# Minibinder mutations against a phage head-tail joining protein

The target is a phage head-tail joining protein from Bacillota.

Target sequence: MRYFEADLIKKIPTDNKDELGNKIFGYIPIHVKECRTTEWTADDVNIYGRDITSGSRKILVKPLNEPLKDIVKISIDNNEYDILSKKDLGRWILFVVKGFRI

Starting binder sequence: SPMSYEEILKEVREIAKEDEVSAEELYDAMVGHIKGGPGAKSYERVKSKLSFEERAMLPVIIEDLKEEEEEEEQ

The predicted pose of the binder on its target:
């Protein structure tokens, strides 16, 4: 099994507001050391659709002590990728990310 | 309600044991390296017990089982 490292980008609120009263958000990285990919299967095409499976990858991350709703992007080798879906599987967290290729 | 990762893992282990197939044989069937034989039949049995949504976990689970077997052989 080959693992790679990544940063999960967490969006957090601050107590600050701009001149118009809008909330200002911070973004902090959470570094994760044991990430892997997994194969798309024919059944996955039926679940996710061909547009998603042809243009994205599944990334697995070990469980976090963080709410998943706050994770908005993944950075790998200094490239940021949009998260299309997140699913807590228990032993793994499954992210589907757009545009990430080998 | 849908089965959890752990419940599906248990089901896959039980089926593989009953069918006398390894996780590598299930993996090879899943990715299309083999089309027939006990691995392919066992993989189809596993799928038949799961909903469409539950099958999304199979690649992860079978890869975990395959890694587990490789570690036990060391």
């Amino acid at each position: 099994m080959r693992y790679f490292e990544a940063d999960l980008i967490k969006k957090i609120p601050t107590d600050n507001k701009d001149e118009l009263g809008n909330k200002i958000f911070g973004y902090i990285p959470i570094h994760v050391k044991e990430c892997r990919t997994t194969e798309w299967t024919a059944d996955d095409v039926n679940i996710y659709g061909r547009d998603i499976t042809s243009g994205s990858r599944k990334i697995l991350v070990k469980p976090l002590n963080e709410p998943l709703k706050d994770i908005v992007k993944i950075s790998i080798d200094n490239n940021e990728y949009d998260i299309l879906s997140k699913k807590d599987l228990g032993r793994w967290i499954l992210f589907v990310v757009k545009g990430f290729r080998i | 309600s849908p089965m959890s990762y752990e419940e599906i893992l248990k089901e896959v282990r039980e089926i593989a044991k009953e069918d006398e197939v390894s996780a590598e044989e299930l993996y090879d069937a899943m990715v299309g390296h083999i089309k027939g034989g006990p691995g392919a039949k066992s993989y189809e049995r596993v799928k038949s017990k799961l909903s469409f949504e539950e099958r999304a976990m199979l690649p992860v689970i079978i890869e975990d089982l395959k890694e587990e077997e490789e570690e036990e052989e060391q």

All structures and effects described here come from computational prediction, and none has been measured.

## Binder helices 2 and 4

The first design, Asp64→Leu in binder helix 4, is predicted to weaken binding greatly. Asp64 forms a salt bridge with target Arg36 and a hydrogen bond with target Trp92. Leucine's side chain can make neither, which probably explains why no reliable binding pose emerges.

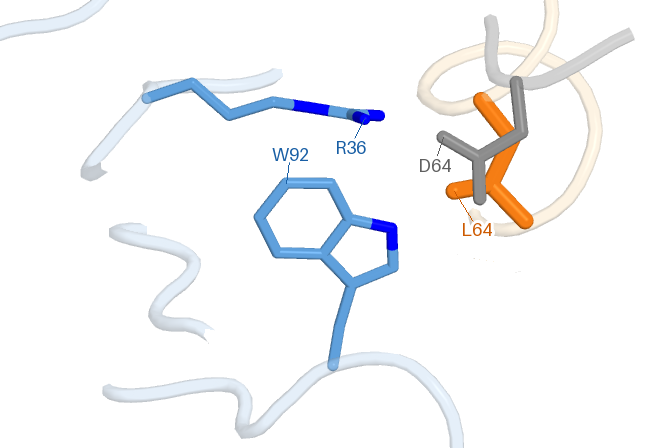
Asp64→Leu, laid onto the parent's pose, by target Arg36 and Trp92, with the old side chain gray, the new one orange and target residues blue. Each close-up shows one of several predicted models, with close polar atoms joined by dashes; only those that persist from model to model count as bonds in the text.

Arg55→Lys, also in helix 4, leaves predicted binding about the same. The arginine only grazes target Ile47, and the lysine keeps the positive charge without finding a steady partner. The starting sequence remains the parent.

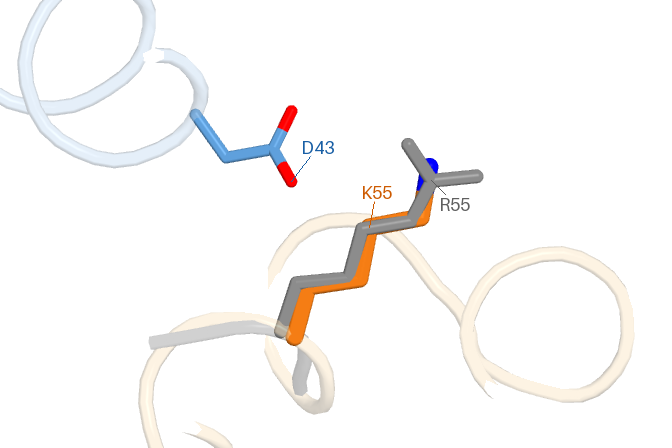
Arg55→Lys with target Asp43.

With Tyr27→Glu in helix 2, predicted binding is weaker. The tyrosine lies just within reach of target Glu39, so a glutamate may be repelled there, though the mutant's pose is too uncertain to confirm it.

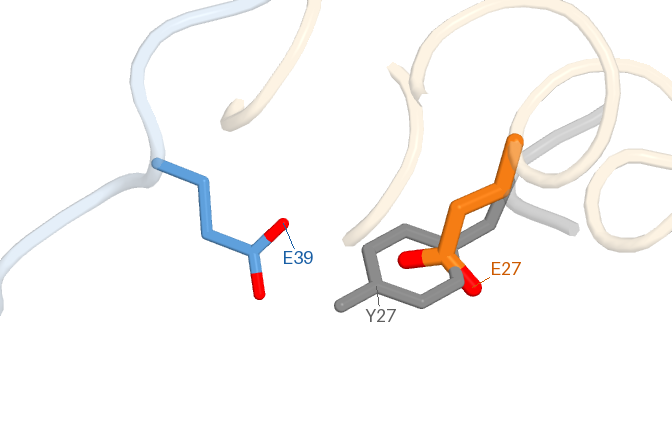
Tyr27→Glu with target Glu39.

The calculation disfavors Glu53→Lys in helix 4. Glu53 brushes target Lys87, whereas the lysine holds no lasting contact, and the backbone hydrogen bond from binder Val60 to target Arg36 disappears. Reversing the charge near Lys87 may be responsible, but so faint a contact is thin evidence.

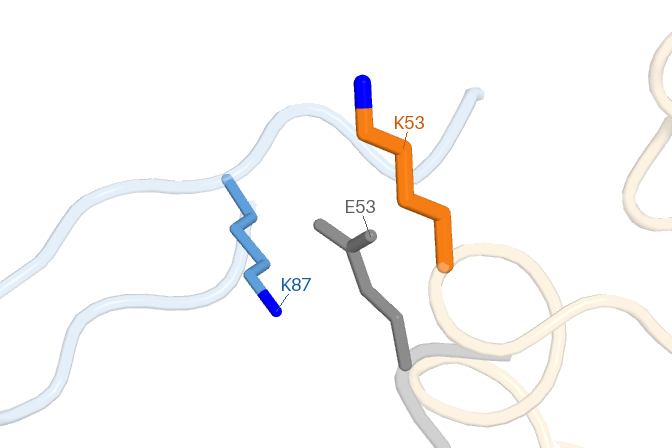
Glu53→Lys with target Lys87.

## Around target Arg91, Ile47 and Arg36

Tyr5→Arg in helix 1 is computed to be unfavorable. The tyrosine packs against target Arg91, while the arginine ends up near target Arg36, where like charges presumably repel. The binder shifts and picks up some new packing, but loses the Glu6 salt bridge to target Arg91, the Met57 contact with target Leu89 and the Val60 hydrogen bond to target Arg36.

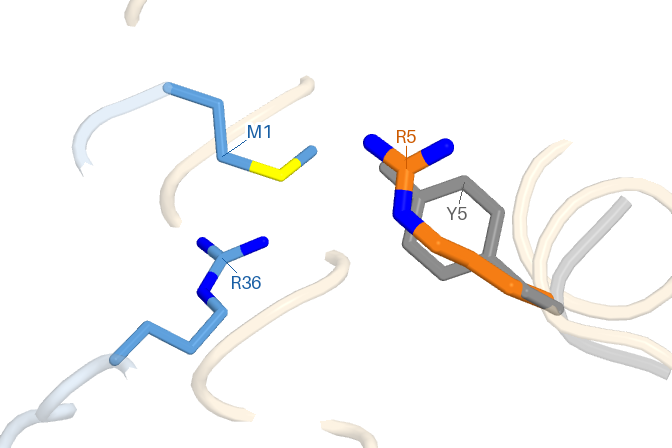
Tyr5→Arg with target Met1 and Arg36, the parent laid onto the new pose.

For Ala56→Ile in helix 4, predicted binding is stronger. Alanine scarcely reaches target Ile47 and Tyr48, whereas isoleucine rests against target Ile47 and Lys87. The larger nonpolar group likely fills spare room between them, since much of a lysine side chain is also hydrocarbon. This design becomes the parent.

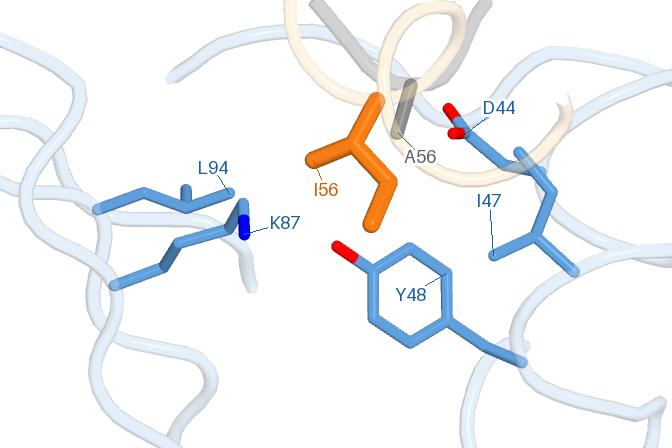
Ala56→Ile with target Asp44, Ile47, Tyr48, Lys87 and Leu94.

Glu63→His in helix 4 makes predicted binding much weaker. Glu63 forms a salt bridge with target Arg36, packs against and hydrogen-bonds to target Thr38, and also bonds to the backbone of target Glu39. Histidine lacks the negative charge and probably cannot reproduce this network; the mutant has no dependable pose.

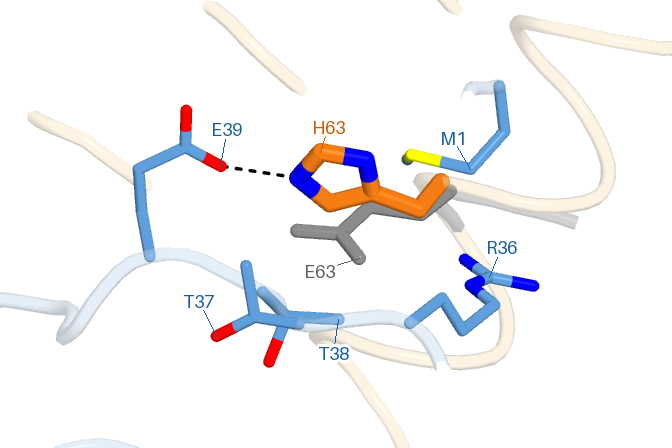
Glu63→His with target Met1, Arg36, Thr37, Thr38 and Glu39.

Glu6→Tyr in helix 1 is computed to be roughly neutral. A salt bridge with target Arg91 gives way to packing against the same residue. Arginine can pair with either acids or aromatic rings, and here the exchange seems even. The parent keeps Glu6.

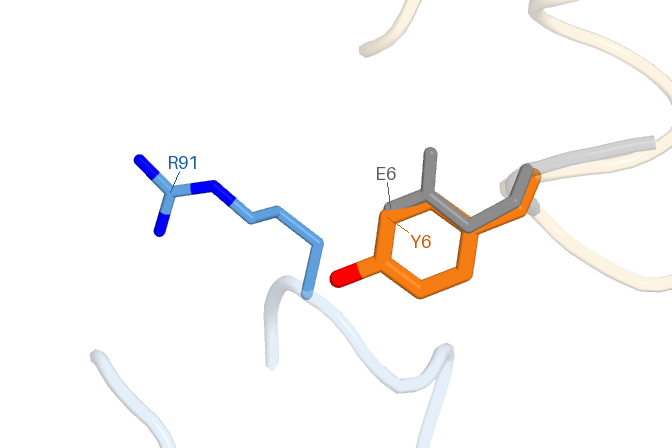
Glu6→Tyr with target Arg91.

## The middle of helix 4 and the helix 1 contact

Pro59→Ala in helix 4 is predicted to weaken binding. The proline ring sits against target Thr41, which the smaller alanine hardly reaches. Binder Ile56 also trades target Ile47 for Leu89, and Val60 loses its hydrogen bond to target Arg36, suggesting that the proline helps seat the helix.

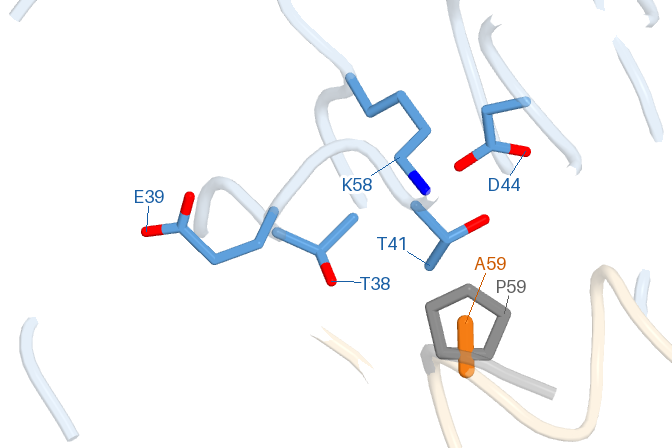
Pro59→Ala with target Thr38, Glu39, Thr41, Asp44 and Lys58.

Predicted binding barely moves with Leu9→Glu in helix 1, and the mutation is not kept. A glancing contact with target Arg91 becomes a salt bridge. Binder Glu6 already pairs with that arginine, so another acid may add little.

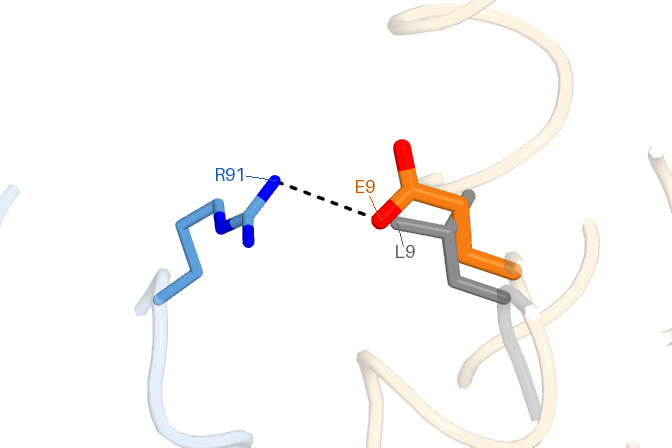
Leu9→Glu with target Arg91.

Val60→Pro in helix 4 is strongly favored by the calculation. Valine packs against target Leu60, Leu89 and Trp92. Proline keeps the Leu60 contact and the backbone hydrogen bond to target Arg36, but leaves Leu89 and Trp92 for target Thr38. Binder Tyr5 now packs against Leu89 and Trp92.

The compact ring may let helices 1 and 4 fit the surface better together. There are apparent costs: binder Pro59 loses its packing on target Thr41, Glu67 loses a hydrogen bond to the backbone of target Met1, and Glu63 nears the like charge of target Glu39. The new parent carries Ala56→Ile + Val60→Pro.

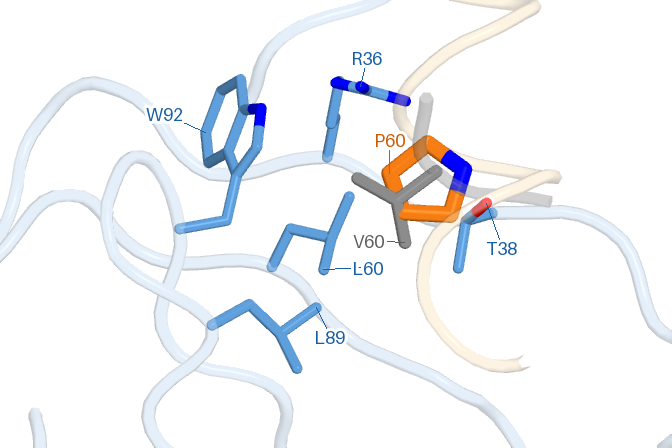
Val60→Pro with target Arg36, Thr38, Leu60, Leu89 and Trp92.

## Around target Lys87, Leu89 and Trp92

Ile56→Tyr is computed to be unfavorable. Tyrosine keeps the contact with target Lys87, reaches target Leu89 and hydrogen-bonds to target Tyr48, but gives up target Ile47. Although backbone hydrogen bonds appear elsewhere, binder Tyr5 loses Leu89, and binder Tyr27 and Val31 lose contacts with target Glu39. The ring may be too bulky for a space that suits isoleucine.

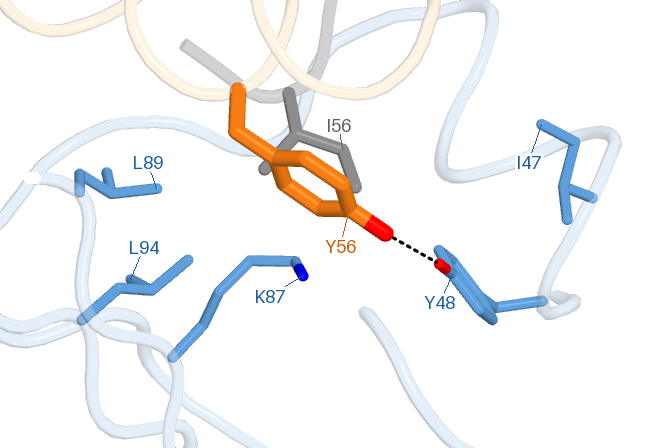
Ile56→Tyr with target Ile47, Tyr48, Lys87, Leu89 and Leu94.

With Asp64→Pro, predicted binding is far weaker. In this parent the aspartate forms salt bridges with target Arg36 and Arg91 and hydrogen-bonds to target Trp92, while proline only skims Arg36. Binder Pro60 also loses its hold on target Arg36 and Thr38, and a new salt bridge from binder Glu67 to Arg36 does not compensate. Proline may distort the helix, but the similar result with leucine points to the missing carboxylate.

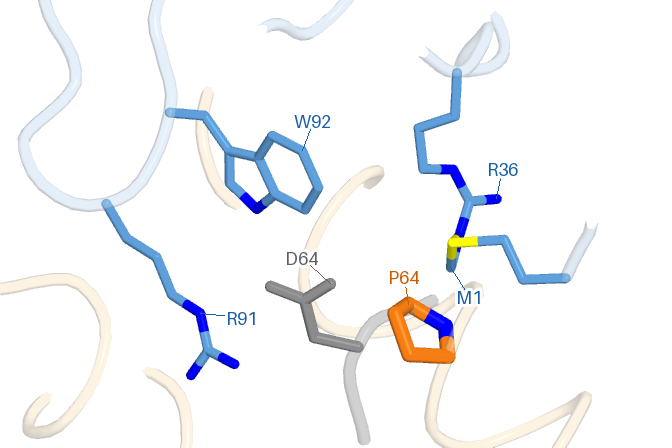
Asp64→Pro with target Met1, Arg36, Arg91 and Trp92.

The calculation heavily disfavors Tyr5→Asn. The tyrosine now lies against target Leu89, Arg91 and Trp92, a patch that small, polar asparagine is unlikely to cover. No trustworthy pose is found.

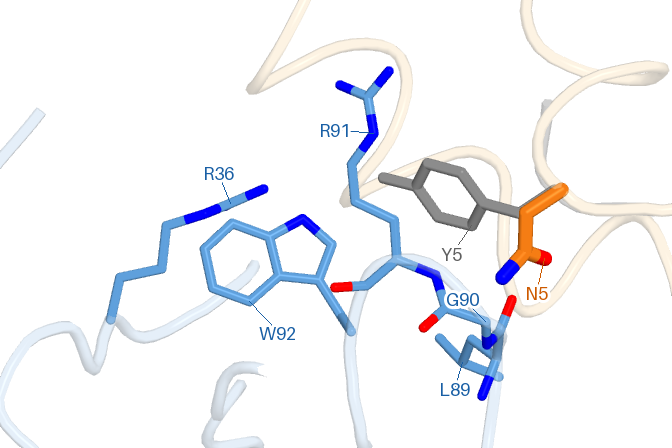
Tyr5→Asn, laid onto the parent's pose, with target Arg36, Leu89, Gly90, Arg91 and Trp92.

Tyr5→Val is predicted to weaken binding sharply. Valine still meets target Arg91 and Trp92 but misses Leu89. Binder Pro60 and Ile61 close in on Trp92, yet polar links are lost: binder Arg55 to target Asp43, Asp64 to target Trp92, and Glu67 to target Tyr3. Nonpolar character alone seems insufficient here without the breadth of the ring.

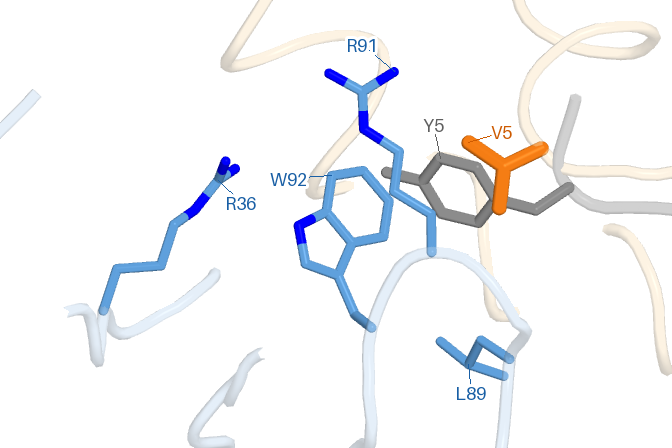
Tyr5→Val with target Arg36, Leu89, Arg91 and Trp92.

Glu53→Tyr has no appreciable effect on predicted binding and is not adopted. Neither side chain makes a persistent contact with the target. The acid thus appears dispensable, hinting that the earlier lysine result reflects the added positive charge.

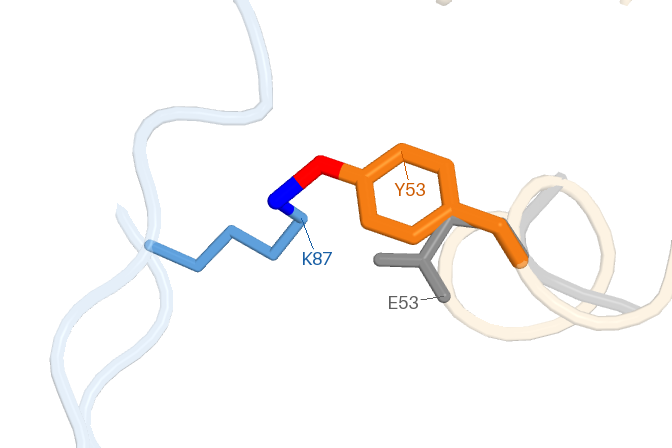
Glu53→Tyr with target Lys87.

## The whole interface

The best design is Ala56→Ile + Val60→Pro, with a confidently modelled interface and predicted binding far stronger than that of the starting binder.

Final binder sequence: SPMSYEEILKEVREIAKEDEVSAEELYDAMVGHIKGGPGAKSYERVKSKLSFEERIMLPPIIEDLKEEEEEEEQ

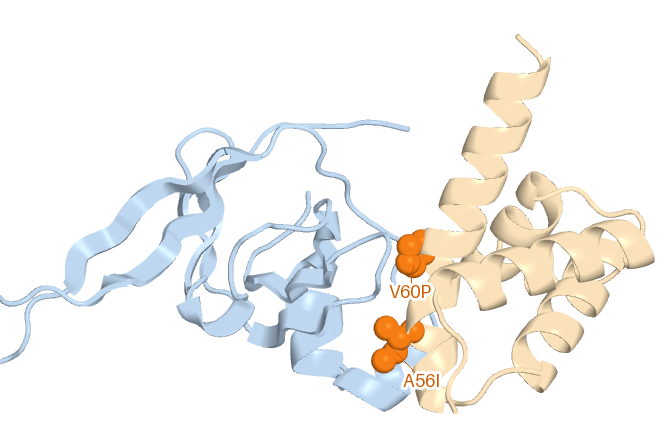
The final complex, with the target pale blue, the binder pale orange and the side chains of Ala56→Ile + Val60→Pro as orange spheres.

The predictions favor acids at binder positions 63 and 64, which together engage target Arg36, Thr38, Arg91 and Trp92. They also favor a broad aromatic side chain at position 5 to cover target Leu89, Arg91 and Trp92. Substitutions at these positions carry the largest computed penalties.

Elsewhere on helix 4, the preference is for close-fitting nonpolar groups: isoleucine at 56 against target Ile47 and Lys87, proline over alanine at 59, and proline at 60 against target Thr38 and Leu60. Binder positions 6, 9, 53 and 55 each tolerate a substitution without predicted gain.

The calculations argue against removing the carboxylate at 63 or 64, shrinking position 5, or putting a ring as large as tyrosine at 56. They also disfavor charges that match the nearby target surface: positive at binder position 5 near target Arg36 and, less certainly, positive at 53 near target Lys87 or negative at 27 near target Glu39.